Mutating a minibinder against a chordin CHRD domain

The target is a CHRD domain of Xenopus laevis chordin: CDTLQSVLSGGDALNPTKTGAVGSASITLHENGTLEYQIQIAGTMSTVTAVTLETKPRRKTKRNILHDMSKDYHDGRVWGYWIDANARDLHMLLQSELFLNVATKDFQEGELRGQITPLLY

The starting minibinder is: QSEKEILKSLGSLEEKADFIREVARGSKEDPFEGFREFSAIINEVVKDKETRKELFDIAREAFREVEEARANQ

Structure prediction before any mutation:
């Protein structure tokens, strides 16, 4: 198992926001390729409309969503798993090329964002 | 762990699903942590990918129901 983490902030959003909201995530990559995720989100300026796992866009205007976690969202928490990730997706994860994005009613392209990186000791 | 051995010994998806729901309803710990712990068990003992996906979904629903029930108290 590999444990990764992310800290989500408005400053990291693709279009940076001046939100006071924050997020934190714990991601576990199991040996069988299952990604288990737990995310906590607090203080958003409006209702959360989506939580997604995304690659870094090559151009600012095109997002690439790899996994939509929105159905796993309830009351500031996201808990679930992604079992269909392929080897390329997992390689990008382990190279810190994947990001979490939190969209809200007022910031439909994202209020918070964070790079997923290995948990530091 | 006895939950691991029980889950492993059950022969059908429906039996495993019912067991997971019973564990969630009987759990006294934080449902968020309960889901995480049980997901690790499912991931370890259930080899079939599609069965794991279904059981993960069932576990999430079961622990979420417990969380919601406690929030209404």
């Amino acid at each position: 198992c590999d444990t990764l983490q992310s800290v989500l902030s408005g400053g990291d959003a693709l279009n940076p926001t001046k939100t006071g909201a924050v997020g934190s995530a714990s991601i576990t990559l199991h040996e069988n390729g299952t990604l288990e995720y737990q995310i906590q989100i607090a203080g958003t300026m409006s209702t959360v409309t989506a939580v997604t796992l995304e690659t870094k866009p090559r151009r600012k205007t095109k997002r690439n969503i790899l996994h939509d976690m929105s159905k796993d969202y309830h009351d500031g928490r996201v808990w679930g798993y992604w079992i269909d990730a392929n080897a390329r997706d997992l390689h990008m994860l382990l190279q810190s090329e994947l990001f979490l994005n939190v969209a809200t009613k007022d910031f439909q392209e994202g209020e918070l964002r964070g790079q997923i990186t290995p948990l530091l000791y | 762990q006895s939950e691991k051995e029980i889950l492993k010994s059950l022969g059908s998806l429906e039996e495993k699903a019912d067991f997971i729901r019973e564990v969630a309803r009987g759990s006294k710990e934080d449902p968020f942590e309960g889901f995480r712990e049980f997901s690790a068990i499912i991931n370890e003992v259930v080899k079939d990918k599609e069965t794991r996906k279904e059981l993960f979904d069932i576990a999430r629903e079961a622990f979420r129901e417990v969380e919601e029930a406690r929030a209404n108290q």

Every structure and outcome here reflects how a prediction model sees the interface, and none is a lab measurement.

Trial 1 mutates arginine 52 to glutamine, lysine 53 to methionine and glutamate 68 to proline, all in the binder's fourth helix. Per the model, this probably impairs recognition of the target. Neither design is placed on the target with confidence, so contacts cannot explain the difference, although proline generally disrupts helices. The starting design remains the reference, meaning the best design so far and the one each trial builds on.

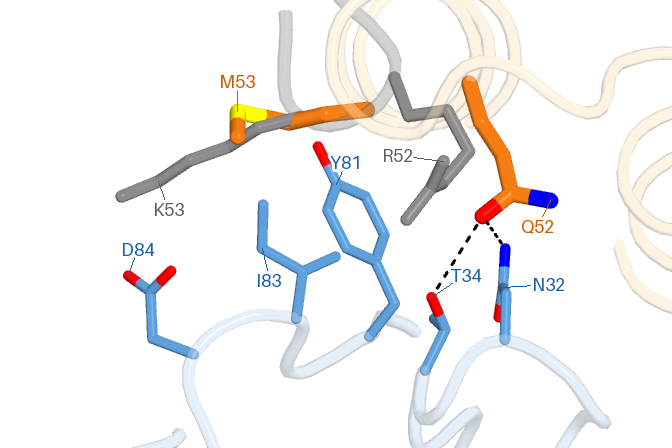
Binder mutations arginine 52 to glutamine and lysine 53 to methionine, with old side chains gray, new ones orange, and target residues including Tyr81, Ile83 and Asp84 blue. Throughout, dashed lines are the polar contacts of just the one model drawn; some don't hold up in repeat predictions, and the text doesn't count them.

Trial 2 changes phenylalanine 35 to arginine, asparagine 43 to phenylalanine and phenylalanine 56 to methionine. In this variant, predicted recognition is far better. The binder now has a defined position on the target. From its third helix, Arg35 forms a salt bridge with target Asp72 and a hydrogen bond to the backbone of target Trp79, while Phe43 lies against target His30, Asn32, Thr34 and Tyr81. Met56, in the fourth helix, also meets that tyrosine. A charge pair and a broad aromatic contact plausibly anchor the binder, but no single mutation can be credited. All three carry forward.

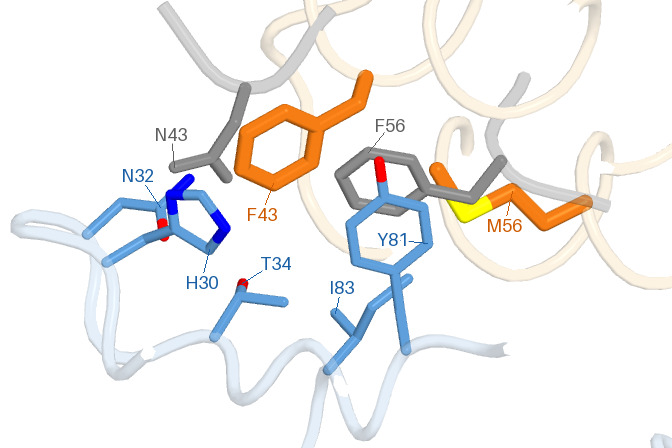
Asparagine 43 to phenylalanine and phenylalanine 56 to methionine, with target His30, Asn32, Thr34 and Tyr81.

Trial 3 takes aspartate 30 to tryptophan, phenylalanine 32 to glutamate and glutamate 67 to threonine. The computed effect on binding is strongly unfavorable. In the reference, loop residue Asp30 pairs with target Arg77, Phe32 in the third helix covers target His74, Arg77, Val78 and Trp79, and Glu67 in the fourth hydrogen bonds to that histidine. The variant has no reliable placement. Removing a salt bridge and putting a charge where a ring was packed are both likely costs.

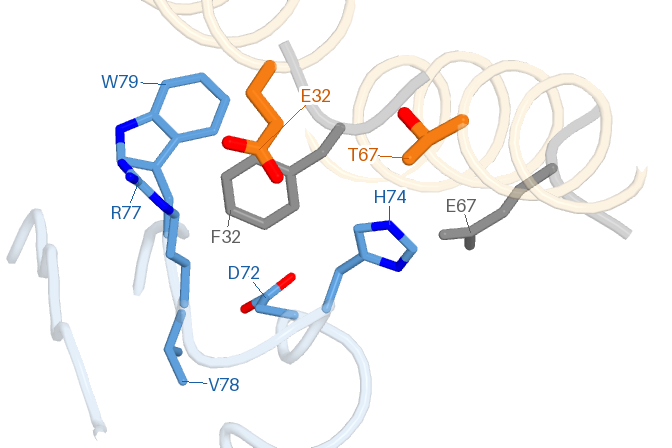
Phenylalanine 32 to glutamate and glutamate 67 to threonine, with target His74, Arg77, Val78 and Trp79.

Trial 4 changes phenylalanine 38 to isoleucine, serine 39 to threonine and methionine 56 back to phenylalanine. In the model, this appears to leave the binder much better at binding. In the third helix, Ser39 touched only target Trp79, whereas Thr39, with its extra methyl group, also reaches target Tyr81. Binder Phe56 meets Tyr81 as methionine did, perhaps with a better fit between rings. Position 38 has no consistent target contact before or after, so any effect there is presumably indirect. The gain comes despite binder Arg52 losing its packing against target Ile83. All three mutations enter the reference, their separate contributions unknown.

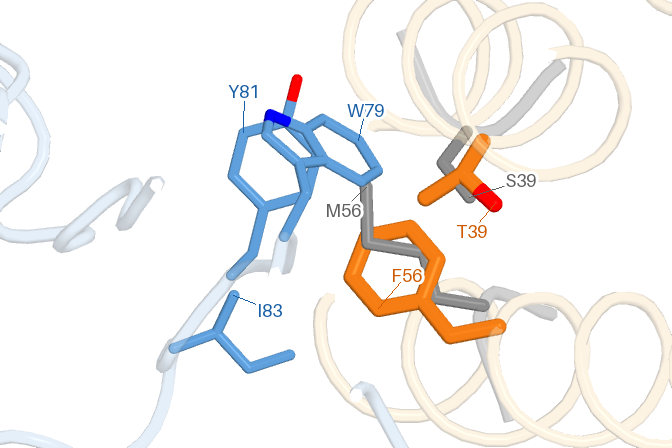
Serine 39 to threonine and methionine 56 to phenylalanine, with target Trp79, Tyr81 and Ile83.

Trial 5 mutates arginine 36 to methionine and lysine 53 to tyrosine. In terms of predicted binding, this is a large step backward from the reference. Arg36, in the binder's third helix, had hydrogen bonded to target Gln38 and rested on Trp79. Binder Lys53 had lain against target Ile83 and formed a salt bridge with Asp84. Both offer a greasy stem with a charged tip, and losing those tips may be why the model no longer settles on an arrangement.

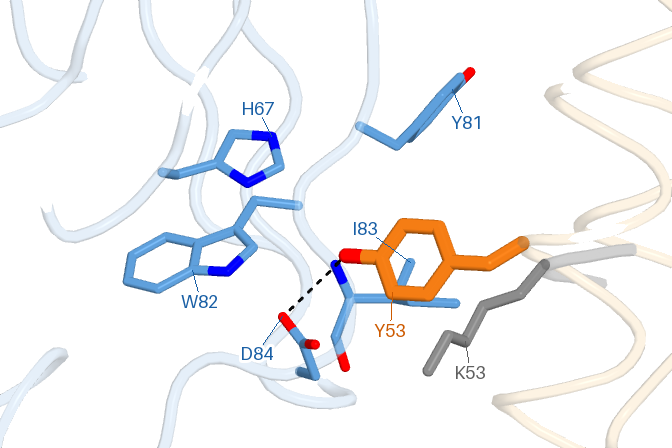
Lysine 53 to tyrosine, with target Tyr81, Ile83 and Asp84.

Trial 6 changes phenylalanine 32 to isoleucine, arginine 36 to isoleucine and lysine 53 to alanine. Per the model, this probably impairs recognition severely, and the docking becomes uncertain. Isoleucine keeps position 32 hydrophobic but lacks the flat ring that lay across target Arg77, Val78 and Trp79. The other replacements cannot make the polar links to target Gln38 and Asp84. Any of these losses could be responsible.

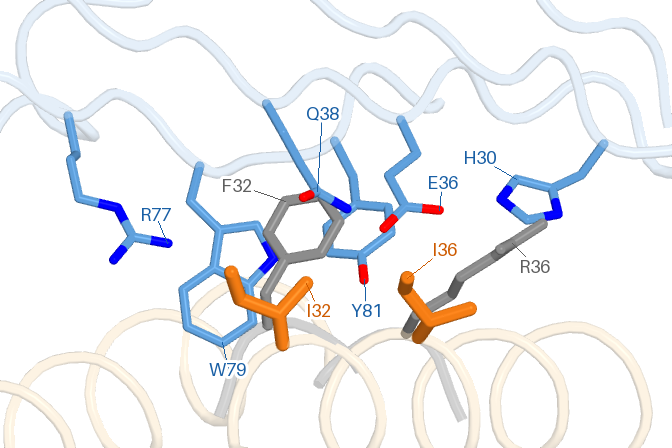
Phenylalanine 32 and arginine 36 to isoleucine, with target Gln38, Arg77 and Trp79, and the reference binder overlaid on the variant.

Trial 7 takes arginine 36 to tyrosine and lysine 53 to isoleucine. In this variant, modelled recognition is far poorer, with no trustworthy complex. Tyrosine could in principle stack on target Trp79, and isoleucine could suit target Ile83. The result suggests that packing alone does not replace the reach and charge of at least one of the original residues.

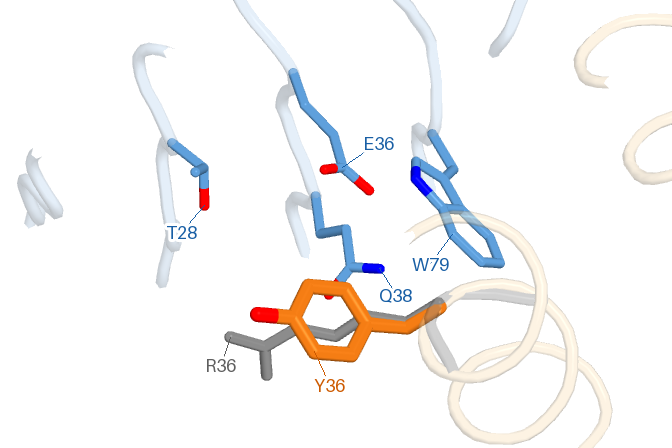
Arginine 36 to tyrosine, with target Glu36, Gln38 and Trp79, and the reference binder overlaid on the variant.

Trial 8 mutates arginine 36 to tryptophan, phenylalanine 43 to glutamate and aspartate 57 to tyrosine. The expected effect on binding is heavily unfavorable, and the binder has no clear seat. Besides giving up Arg36, it loses the salt bridge from Asp57, in its fourth helix, to target Lys71. It also offers a carboxylate where a ring met target His30, Thr34 and Tyr81, which is probably costly because a charge resists leaving water.

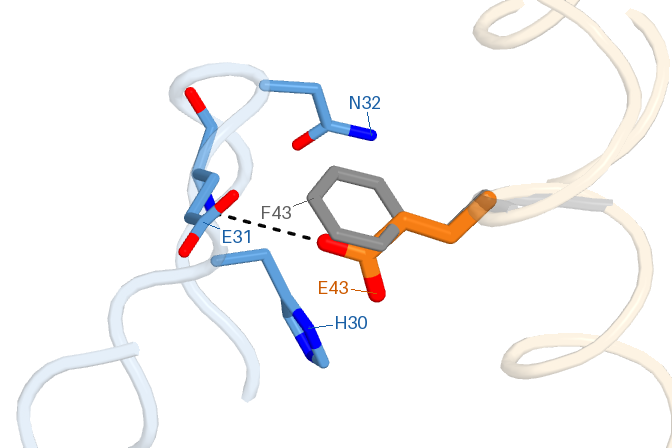
Phenylalanine 43 to glutamate, with target His30, Glu31 and Asn32, and the reference binder overlaid on the variant.

Trial 9 changes aspartate 30 to glutamate, phenylalanine 43 to histidine and arginine 60 to valine. In the model, the binder appears much worse at binding and cannot be positioned reliably. Arg60, in its fourth helix, had sat near the like charge of target Lys71 but also paired with target Asp72, so valine removes an attraction along with a possible repulsion. Histidine is smaller and more polar than phenylalanine, and glutamate's extra length may misalign the pairing with target Arg77.

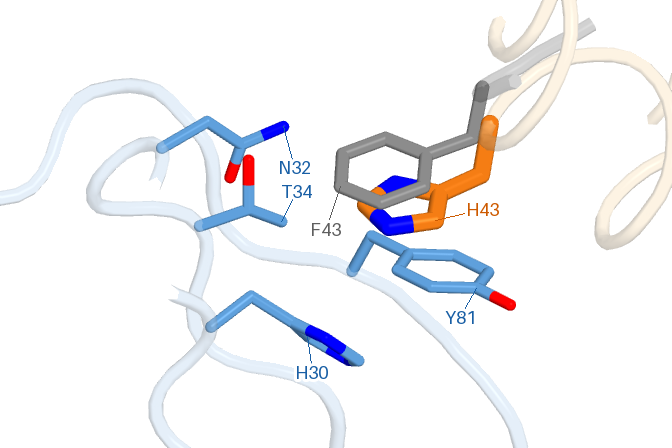
Phenylalanine 43 to histidine, with target His30, Asn32, Thr34 and Tyr81.

Trial 10 takes phenylalanine 32 to tyrosine, phenylalanine 43 to valine and aspartate 57 to glutamate. For predicted binding, this is a major step back from the reference, leaving no well-defined interface. Valine is probably too short to span target His30, Thr34 and Tyr81. The other mutations look mild, but an added hydroxyl near target Val78 or a longer acid facing target Lys71 could also contribute.

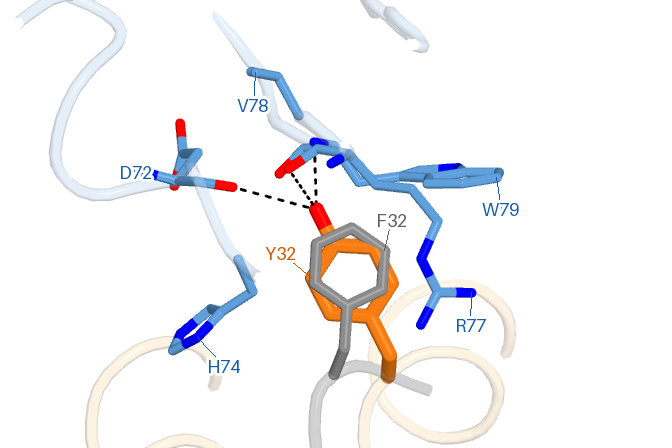
Phenylalanine 32 to tyrosine, with target His74, Arg77, Val78 and Trp79.

Trial 11 mutates aspartate 30 to glutamate, threonine 39 to leucine and arginine 60 to leucine. Per the model, this probably impairs recognition greatly, and the binding mode is unresolved. Leucine might seem a natural partner for target Trp79 and Tyr81, which binder Thr39 touched. It may fit poorly there, or any benefit may be outweighed by the longer acid at 30 and the loss of Arg60's salt bridge to target Asp72.

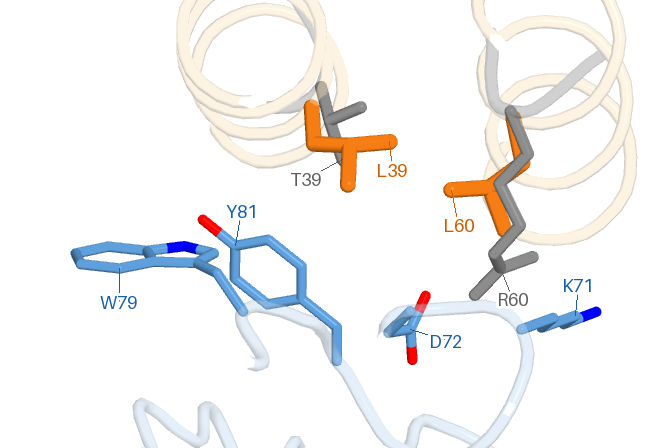
Threonine 39 and arginine 60 to leucine, with target Lys71, Asp72, Trp79 and Tyr81.

Trial 12 changes both threonine 39 and arginine 60 to tyrosine. In this variant, computed recognition is much poorer, with no dependable placement. A rigid ring at 39 may crowd target Trp79 and Tyr81, while tyrosine at 60, like valine and leucine, offers no positive charge to target Asp72.

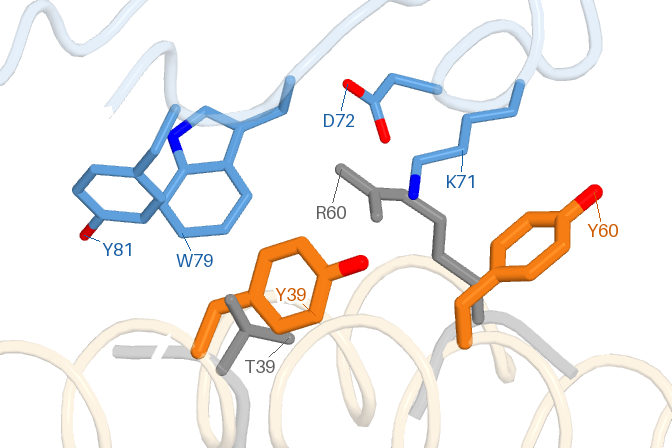
Threonine 39 and arginine 60 to tyrosine, with target Lys71, Asp72, Trp79 and Tyr81.

Trial 13 takes alanine 40 to tryptophan, arginine 52 to asparagine and glutamate 67 to glutamine. The predicted effect on binding is sharply unfavorable, and the model is unsure where the binder sits. The old contacts are modest: Ala40, in the third helix, grazed target Trp79 and Tyr81, Arg52 brushed target Asn32 and Ile83, and Glu67 leaned on target His74. They do not readily explain so large a drop, though tryptophan may simply lack room at 40.

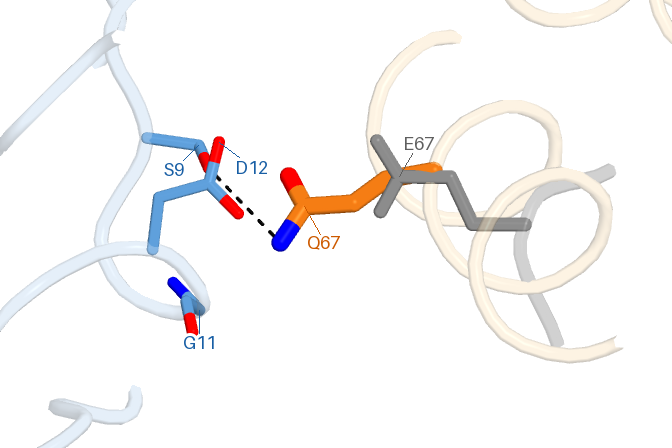
Glutamate 67 to glutamine, with target Ser9, Gly11 and Asp12, and the reference binder overlaid on the variant.

Trial 14 changes threonine 39 to glutamine and alanine 40 to serine. In the model, this appears to leave the binder slightly better at binding. Gln39 keeps the contact with target Trp79 but drops Tyr81, and Ser40 skims both rings as alanine did. Elsewhere, binder Arg35 gains a hydrogen bond to the backbone of target Asp72, and binder Phe43 regains contact with target Asn32. A subtle resettling of the helix may account for the small gain. Both mutations are kept.

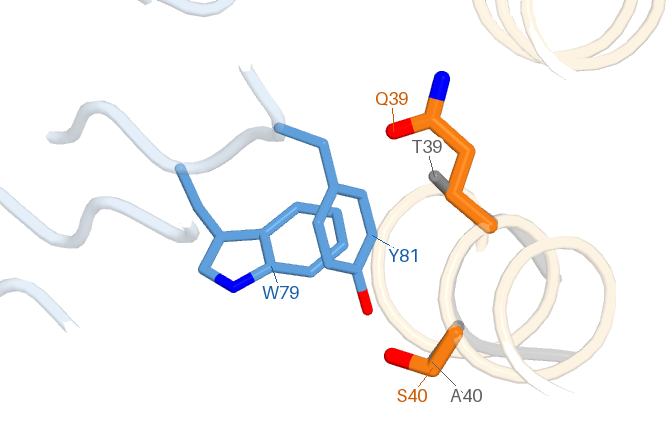
Threonine 39 to glutamine and alanine 40 to serine, with target Trp79 and Tyr81.

That variant is the best overall: QSEKEILKSLGSLEEKADFIREVARGSKEDPFEGRREIQSIIFEVVKDKETRKELFDIAREAFREVEEARANQ

It differs from the start by Arg35, Ile38, Gln39, Ser40 and Phe43, all in the third helix. Its predicted binding is far better, and its interface is modelled with confidence.

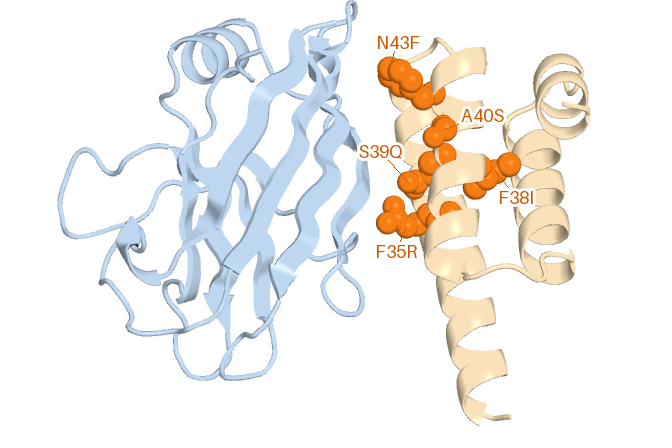
The final complex, with the target pale blue, the binder pale orange and side chains that differ from the start as orange spheres.

For this target, the predictions favor aromatic packing on the exposed strands: binder Phe32 on target Arg77, Val78 and Trp79, Phe43 on target His30, Asn32, Thr34 and Tyr81, and Phe56 on that same tyrosine. Around these rings they favor complementary charges and hydrogen bonds. Binder Arg35 and Arg60 pair with target Asp72, Lys53 with target Asp84, and Asp30 and Glu33 with target Arg77. Binder Arg36 and Glu67 hydrogen bond to target Gln38 and His74 respectively, and binder Lys49 rests on target Ile83. Facing target Trp79, the favored designs carry threonine or glutamine at 39 and a small residue at 40.

The predictions argue against removing the positive charges at binder positions 36, 53 and 60, replacing the phenylalanines at 32 and 43, or putting large rings at 39 and 40. Since every trial combines mutations, these are patterns across variants, and no position's effect is established alone.